Side-chain swaps in a minibinder against an anti-sigma factor antagonist

Target, an anti-sigma factor antagonist from the Terrabacteria group: MNSSIRVIEPSGLFDSTQAPKFCHDIEQLLNNKVVTIVVDFKDVTFMDSSGLGALVQSLKITRATGVKLLLCSFNDQLKMLFELTGMDQVFEIFSGREELEQKIDPFSPNSD

Starting minibinder: MEEEREEEPEEERENEEELERLRRRLREARKKFRRVVKEYLSSGNEEDKKEIYSLIDLLLRTLEELLSLLRAARRSR

Computed backbone of the complex, before any changes:
Amino acid sequence: MNSSIRVIEPSGLFDSTQAPKFCHDIEQLLNNKVVTIVVDFKDVTFMDSSGLGALVQSLKITRATGVKLLLCSFNDQLKMLFELTGMDQVFEIFSGREELEQKIDPFSPNSD
Amino acid sequence: MEEEREEEPEEERENEEELERLRRRLREARKKFRRVVKEYLSSGNEEDKKEIYSLIDLLLRTLEELLSLLRAARRSR
Repeated sequence: MNSSIRVIEPSGLFDSTQAPKFCHDIEQLLNNKVVTIVVDFKDVTFMDSSGLGALVQSLKITRATGVKLLLCSFNDQLKMLFELTGMDQVFEIFSGREELEQKIDPFSPNSD
Repeated sequence: MEEEREEEPEEERENEEELERLRRRLREARKKFRRVVKEYLSSGNEEDKKEIYSLIDLLLRTLEELLSLLRAARRSR
């Protein structure tokens, strides 16, 4: 994995208690010349309106700086929420980290 | 008394009408939400952010009402 890709792994309830920290983490990563931010929801069990709102705000901020925001590892509740809101057509969503990593950079960096 | 019969055809019709109203409301809210998000992403207008949160809440509340009605309809069968 090259150093321009960074991963955020939220856990538990992705809600109003986590949304401010998540947005802060996005801003910190943007200050460090990232190219791609991956949000891995493997350990997230539930998302509410505050969580989705934070993701939409994060998408706006990352687009404004030319940084890609990629999501992966949705459980059934997250899949339903995104389908309900139509946000599955706005965000780039992958089944898991393996699928995402092969699409982004299928080749290992060569020493030379 | 046996005047509280839940299986009346009128009650089933009322449930179906309310279900259709909720589905329609959900579709309309979803369309508006997608439009507001698209504008927020392209324009950067901070006032649209408030509307985005409001529309998400509306979508989730409408879904909860729909699920509650479906659960009640199955119980009355």

All structures and binding effects here were computed, and only experiments could confirm them.

1. With binder Leu59 swapped to Met, the design was predicted to bind better. On the binder's second helix, leucine had rested against target Thr85, while methionine reached target Leu84 as well. Its longer, flexible chain probably covered that nonpolar surface more fully. This variant became the template, meaning the best design so far and the basis for further swaps.

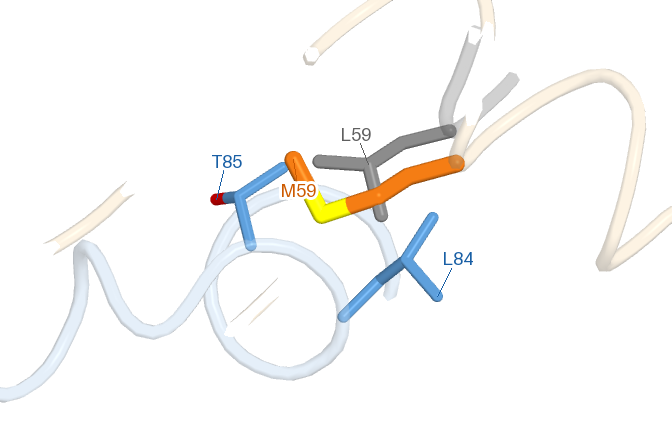
Binder Leu59 to Met beside target Leu84 and Thr85, with the old side chain gray, the new one orange and target residues blue. Only one of the repeated predictions is pictured each time, with dashes for its possible hydrogen bonds; a bond that most other predictions lack is treated as absent in the text.

2. Arg34 to Leu plus Leu41 to Asp, both on the first helix, fell far below the template in predicted binding and gave no reliable binding geometry. Arg34 had touched target Gly86 and hydrogen-bonded to Gln89, while Leu41 had lain against target Leu59 and Lys60. Burying a carboxylate beside a leucine could have been costly, but neither swap was tested alone.

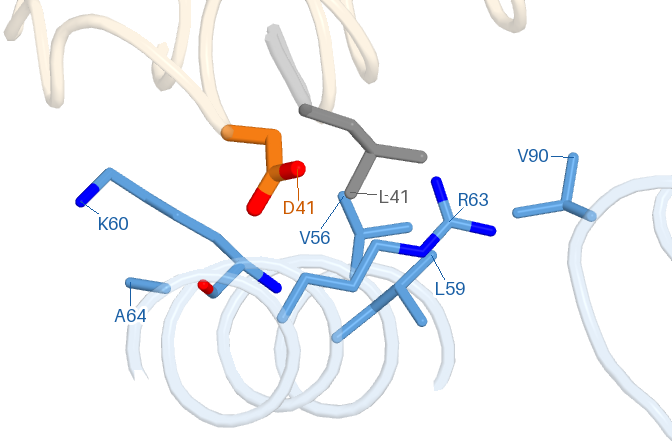
Binder Leu41 to Asp among target Val56, Leu59, Lys60 and Val90.

3. For Leu26 to Phe with Tyr53 to Ser, computed affinity was on par with the template, which was kept. Phenylalanine on the first helix met target Leu84 as leucine had. On the second helix, serine only grazed target Ser49 and Gly53, where tyrosine had covered the glycine. Binder Arg30 also slipped off target Thr85. The tyrosine ring seemed dispensable in this combination.

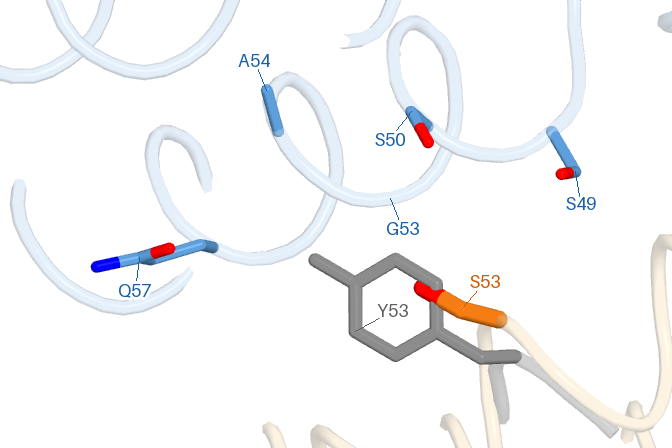
Binder Tyr53 to Ser near target Ser49, Ser50 and Gly53.

4. Modelled with Arg30 to Ser, Tyr53 to His and Met59 to Val, the binder underperformed the template. Ser30, on the first helix, kept a hydrogen bond to the target backbone at Leu84 but lost the one at Glu83. His53 made only glancing contact, and the short Val59 left target Leu84 and scarcely reached Thr85. Thinner coverage of this patch may have outweighed new contacts from binder Phe33, Arg34 and Tyr40.

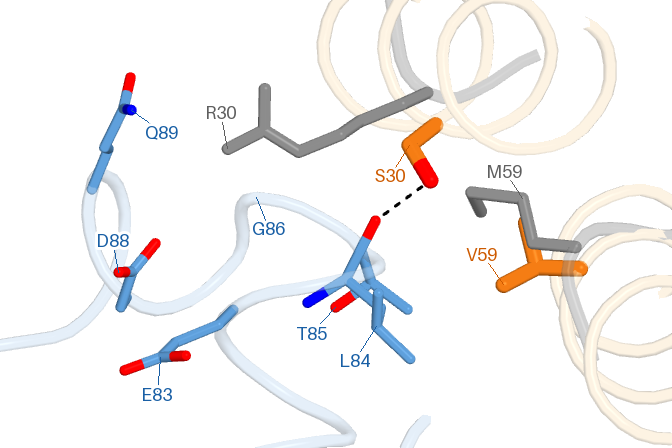
Binder Arg30 to Ser and Met59 to Val around target Glu83, Leu84 and Thr85.

5. Swapping Arg34 to Glu was predicted to leave binding about equally good, so the template stood. Glutamate gave up target Gly86 and Gln89 and merely brushed Thr85, and binder Arg30 lost its hydrogen bond to target Leu84. Tolerance of a charge reversal suggested that Arg34 contributed little, making Asp41 the likelier problem in variant 2.

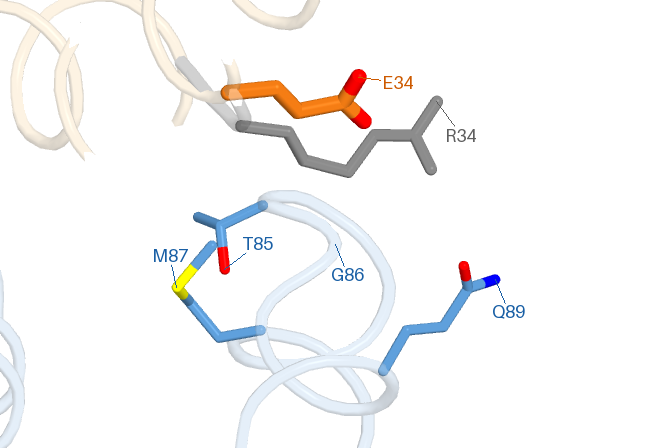
Binder Arg34 to Glu near target Thr85, Gly86 and Gln89.

6. With Phe33 to Leu, Ser43 to Gly and Ser68 to Ala in place, the design was expected to bind better and became the template. Leu33, on the first helix, preserved the nonpolar contact with target Thr85 and Met87. Gly43, in the loop, lightly touched target Lys60, while position 68 stayed off the interface. Binder Tyr40 gained a backbone hydrogen bond with target Lys60, and binder Arg30 reached target Gly86. Glycine may have eased the turn, though the credit could not be divided.

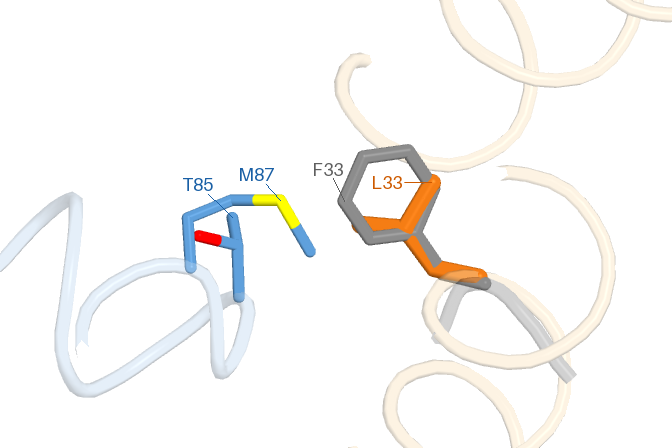
Binder Phe33 to Leu against target Thr85 and Met87.

7. The pair Arg30 to Phe and Gly43 to Glu trailed the template by a wide margin in the predictions. Phenylalanine lay across target Leu84, Thr85 and Gly86, but could not replace arginine's hydrogen bond to the target's Glu83 backbone. Glu43 only skimmed target Lys60 despite their opposite charges. Either the missing hydrogen-bond donor or a less flexible loop could have been responsible.

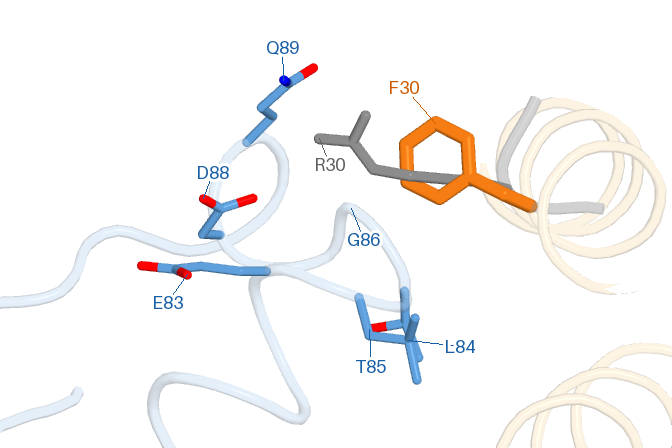
Binder Arg30 to Phe beside target Glu83, Leu84, Thr85 and Gly86.

8. With Leu63 to His and Arg71 to Asn, both on the second helix, computed affinity improved, and both swaps were carried forward. Leucine had contacted target Met80 and Leu84, whereas histidine kept only the latter. Position 71 had no lasting target contact before or after. Binder Tyr53 picked up target Ser50, but the contacts did not clearly explain the gain.

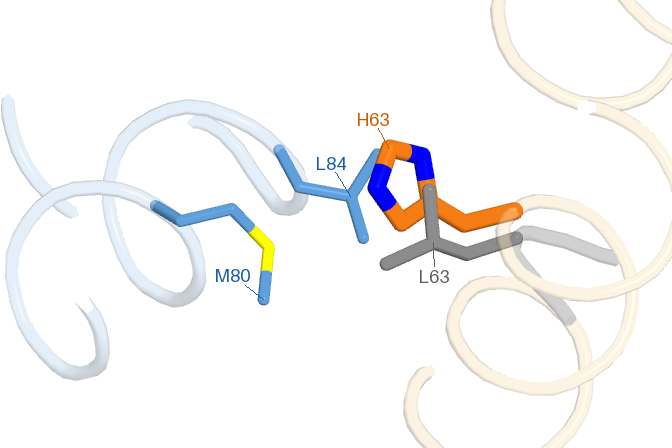
Binder Leu63 to His near target Met80 and Leu84.

9. Assessed with Lys49 to Leu and Leu60 to Ile on the second helix, the binder was predicted to outperform the template and replaced it. Leu49 stayed against target Gln57 without lysine's hydrogen bond. Ile60 held on to target Leu81 and added Ser49, which binder Tyr53 now reached too. Isoleucine branches closer to the backbone and may have fitted more snugly, although its effect was not isolated.

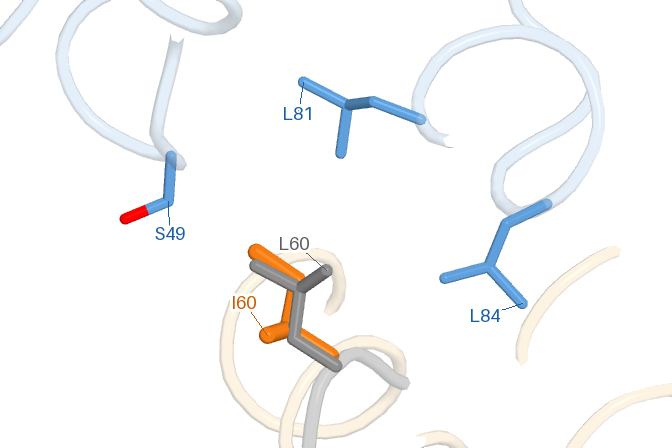
Binder Leu60 to Ile among target Ser49, Leu81 and Leu84.

10. Swapping Leu19 to Thr and Arg30 to Lys left predicted binding about the same, and neither was kept. Position 19 remained away from the interface. Arg30 had donated a hydrogen bond to the target backbone at Leu84, while lysine donated to that of target Glu83 and leaned on Thr85. Either long, positive side chain apparently suited the carbonyls exposed at the end of this target helix.

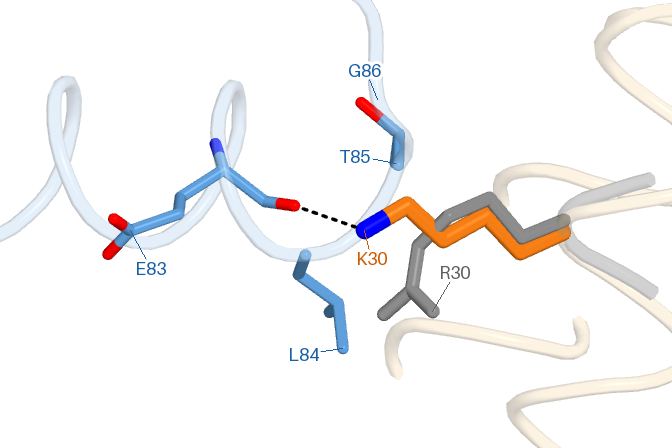
Binder Arg30 to Lys beside target Glu83, Leu84 and Thr85.

11. With Arg23 to Phe, Leu41 to Phe and Tyr53 to Lys, the variant was expected to bind much like the template, which stayed. Position 23 made no steady contact. Phe41 added target Val56, Arg63 and Val90 to leucine's partners, while Lys53 retained only target Gly53. Binder Ile56 and Met59 gained contacts, but binder Val37 left target Met87 and binder Gly44 lost its hydrogen bond to target Lys60. Gains and losses may have cancelled.

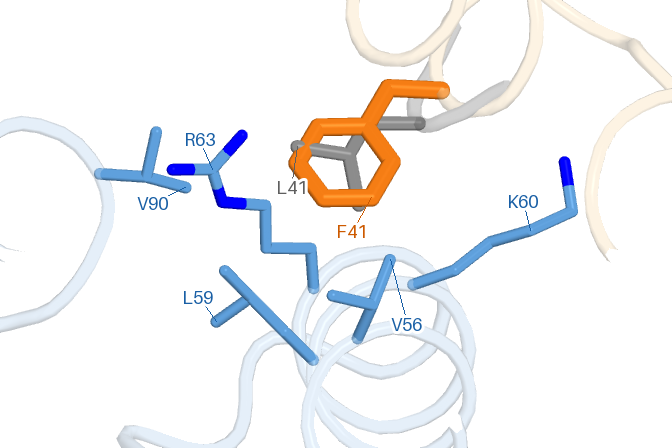
Binder Leu41 to Phe among target Val56, Leu59, Lys60, Arg63 and Val90.

12. The set Arg30 to Val, Leu41 to Lys and Ile60 to Ala was predicted to do far worse than the template, and the binder could not be placed on the target with confidence. Valine removed the donor to target Leu84, lysine brought charge to the spot beside target Leu59 and Lys60, and alanine shortened the side chain facing target Ser49 and Leu81. Any of these could have hurt.

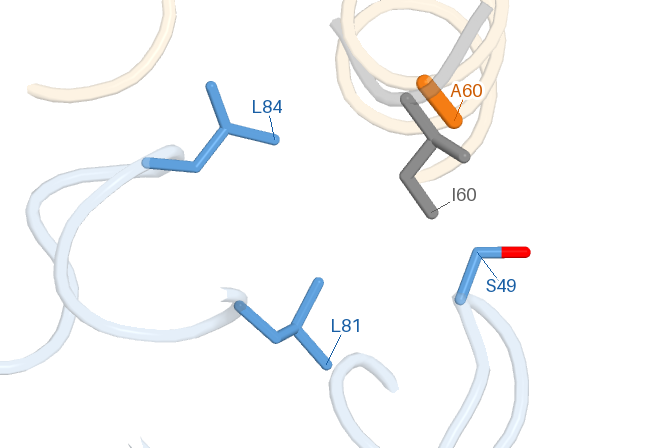
Binder Ile60 to Ala near target Ser49, Leu81 and Leu84, with the variant overlaid on the template's pose.

13. For the loop swaps Gly43 to Lys and Gly44 to Ala, modelled affinity declined. Gly44 had formed a backbone hydrogen bond with target Lys60. In the variant, Lys43 made such a bond instead and Ala44 hardly touched the target. Since the bond had merely moved, the cost may have come from losing glycines, which adopt turn geometries that strain other residues.

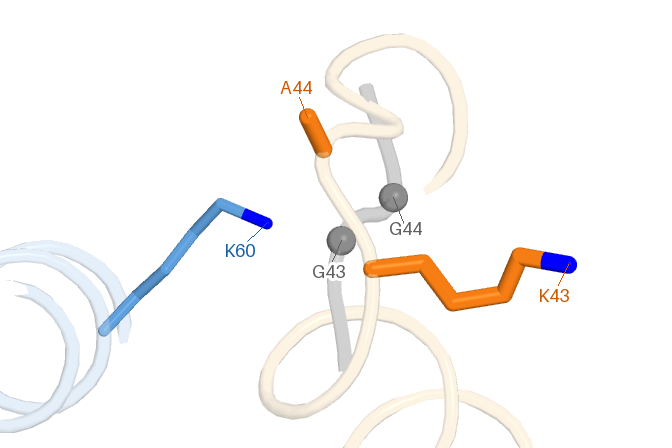
Binder Gly43 to Lys and Gly44 to Ala beside target Lys60.

14. Evaluated with Tyr40 to Ile and Leu41 to Phe, the binder fell far short of the template in predicted binding. Tyr40, late in the first helix, had spanned target Val56, Gln57 and Lys60, with a backbone hydrogen bond to the last. Isoleucine kept only the packing against that lysine, and binder Tyr53 lost target Ser49 and Ser50. Phe41 again reached target Arg63 and Val90 and had been tolerated in variant 11, so losing Tyr40 was the likelier cause.

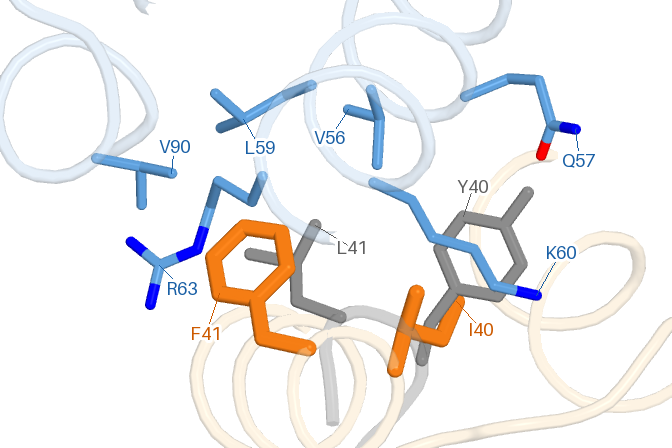
Binder Tyr40 to Ile and Leu41 to Phe near target Val56, Gln57, Leu59 and Lys60.

15. Swapping Leu33 to Lys and Ile60 to Tyr was predicted to leave a much weaker binder. Lys33 hydrogen-bonded to the backbone of target Thr85, but brought a charged side chain against target Gly86 and Met87 in place of a nonpolar one. Tyr60 lost isoleucine's hold on target Ser49 and Leu81 and only brushed target Phe46, Met80 and Leu84. Binder Val37 also lost target Met87. Buried charge and an oversized ring were both plausible causes.

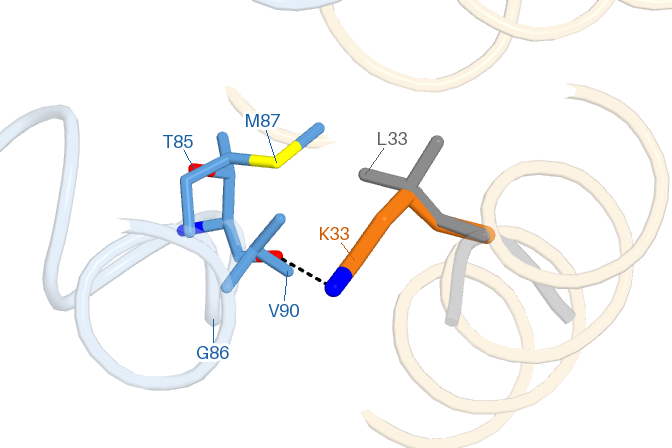
Binder Leu33 to Lys among target Thr85, Gly86, Met87 and Val90.

16. With Leu49 to Tyr and Tyr53 to Gln in place, expected binding was about level, and the template was retained. Tyr49 covered target Gly53 as well as Gln57, while Gln53 only grazed the old tyrosine's partners. Binder Ile56 gained target Thr85 as binder Ile60 lost target Ser49. The new ring may have partly stood in for the one removed a helical turn away.

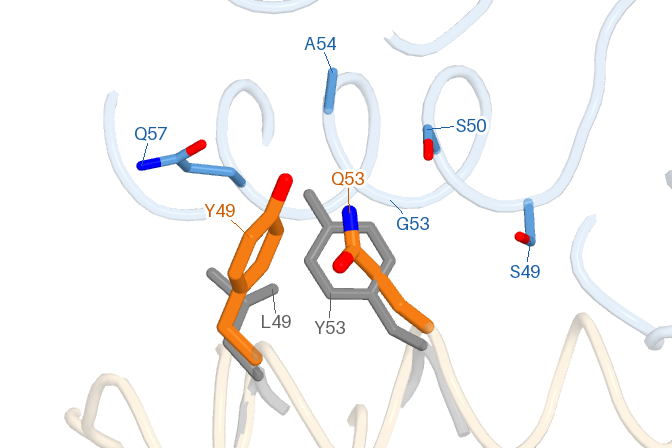
Binder Leu49 to Tyr and Tyr53 to Gln along target Ser49, Ser50, Gly53 and Gln57.

17. Leu26 to Tyr together with Leu41 to Ala heavily underperformed the template in the predictions. Tyr26 stayed on target Leu84 and added a hydrogen bond to its backbone, and binder Tyr53 gained one to target Gln57. Ala41 kept target Leu59 but traded Lys60 for Arg63, while binder Ile60 lost target Ser49. The new bonds probably could not offset the lost bulk at position 41, though Tyr26 may have had its own cost.

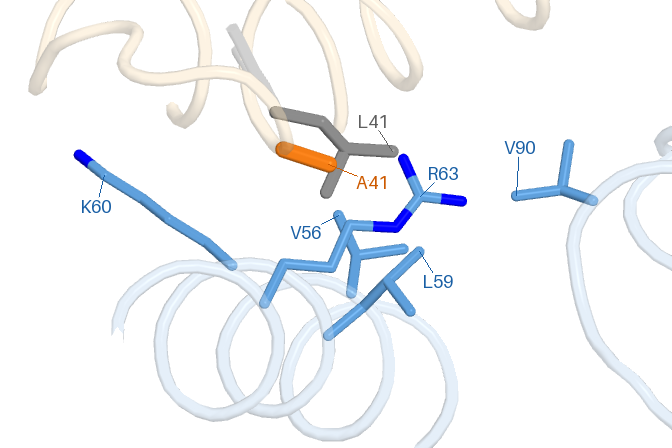
Binder Leu41 to Ala near target Leu59, Lys60 and Arg63.

The best design overall was variant 9, predicted to bind far better than the start and with a confidently modelled interface. It carried Phe33 to Leu, Ser43 to Gly, Lys49 to Leu, Leu59 to Met, Leu60 to Ile, Leu63 to His, Ser68 to Ala and Arg71 to Asn.

Final sequence: MEEEREEEPEEERENEEELERLRRRLREARKKLRRVVKEYLSGGNEEDLKEIYSLIDLMIRTHEELLALLNAARRSR

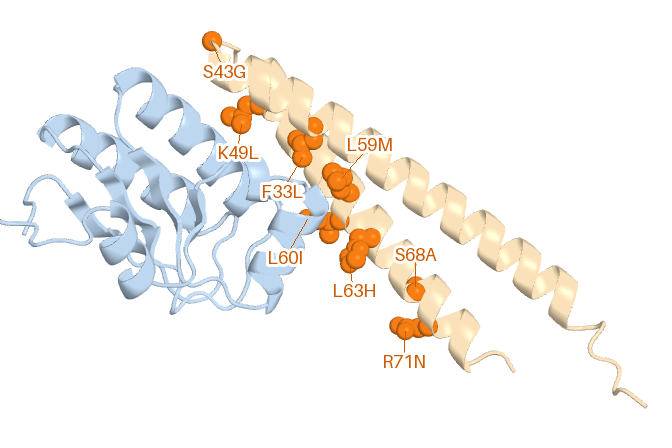
The final complex, with the target pale blue, the binder pale orange and side chains that differ from the start as orange spheres.

For this target, the predictions favored medium-sized nonpolar side chains around target Leu81, Leu84, Thr85 and Met87, supplied by binder Leu26, Leu33, Val37, Met59 and Ile60, with His63 alongside. Of the kept swaps, only Met59 showed its benefit alone. Against the target helix from Val56 to Lys60, they favored tyrosine at binder position 40 and a bulky hydrophobic residue at 41, followed by glycines at 43 and 44. Binder position 30 did best with arginine or lysine donating to the target backbone. Binder positions 34, 49 and 53 were more forgiving, while Ile56 and Asp57 met target Ser49 but were never varied.

The predictions disfavored variants with charge at binder position 33 or 41, alanine at 41, alanine or tyrosine at 60, isoleucine at 40, a nonpolar residue at 30 or replaced loop glycines, although each of those warnings came from combined swaps.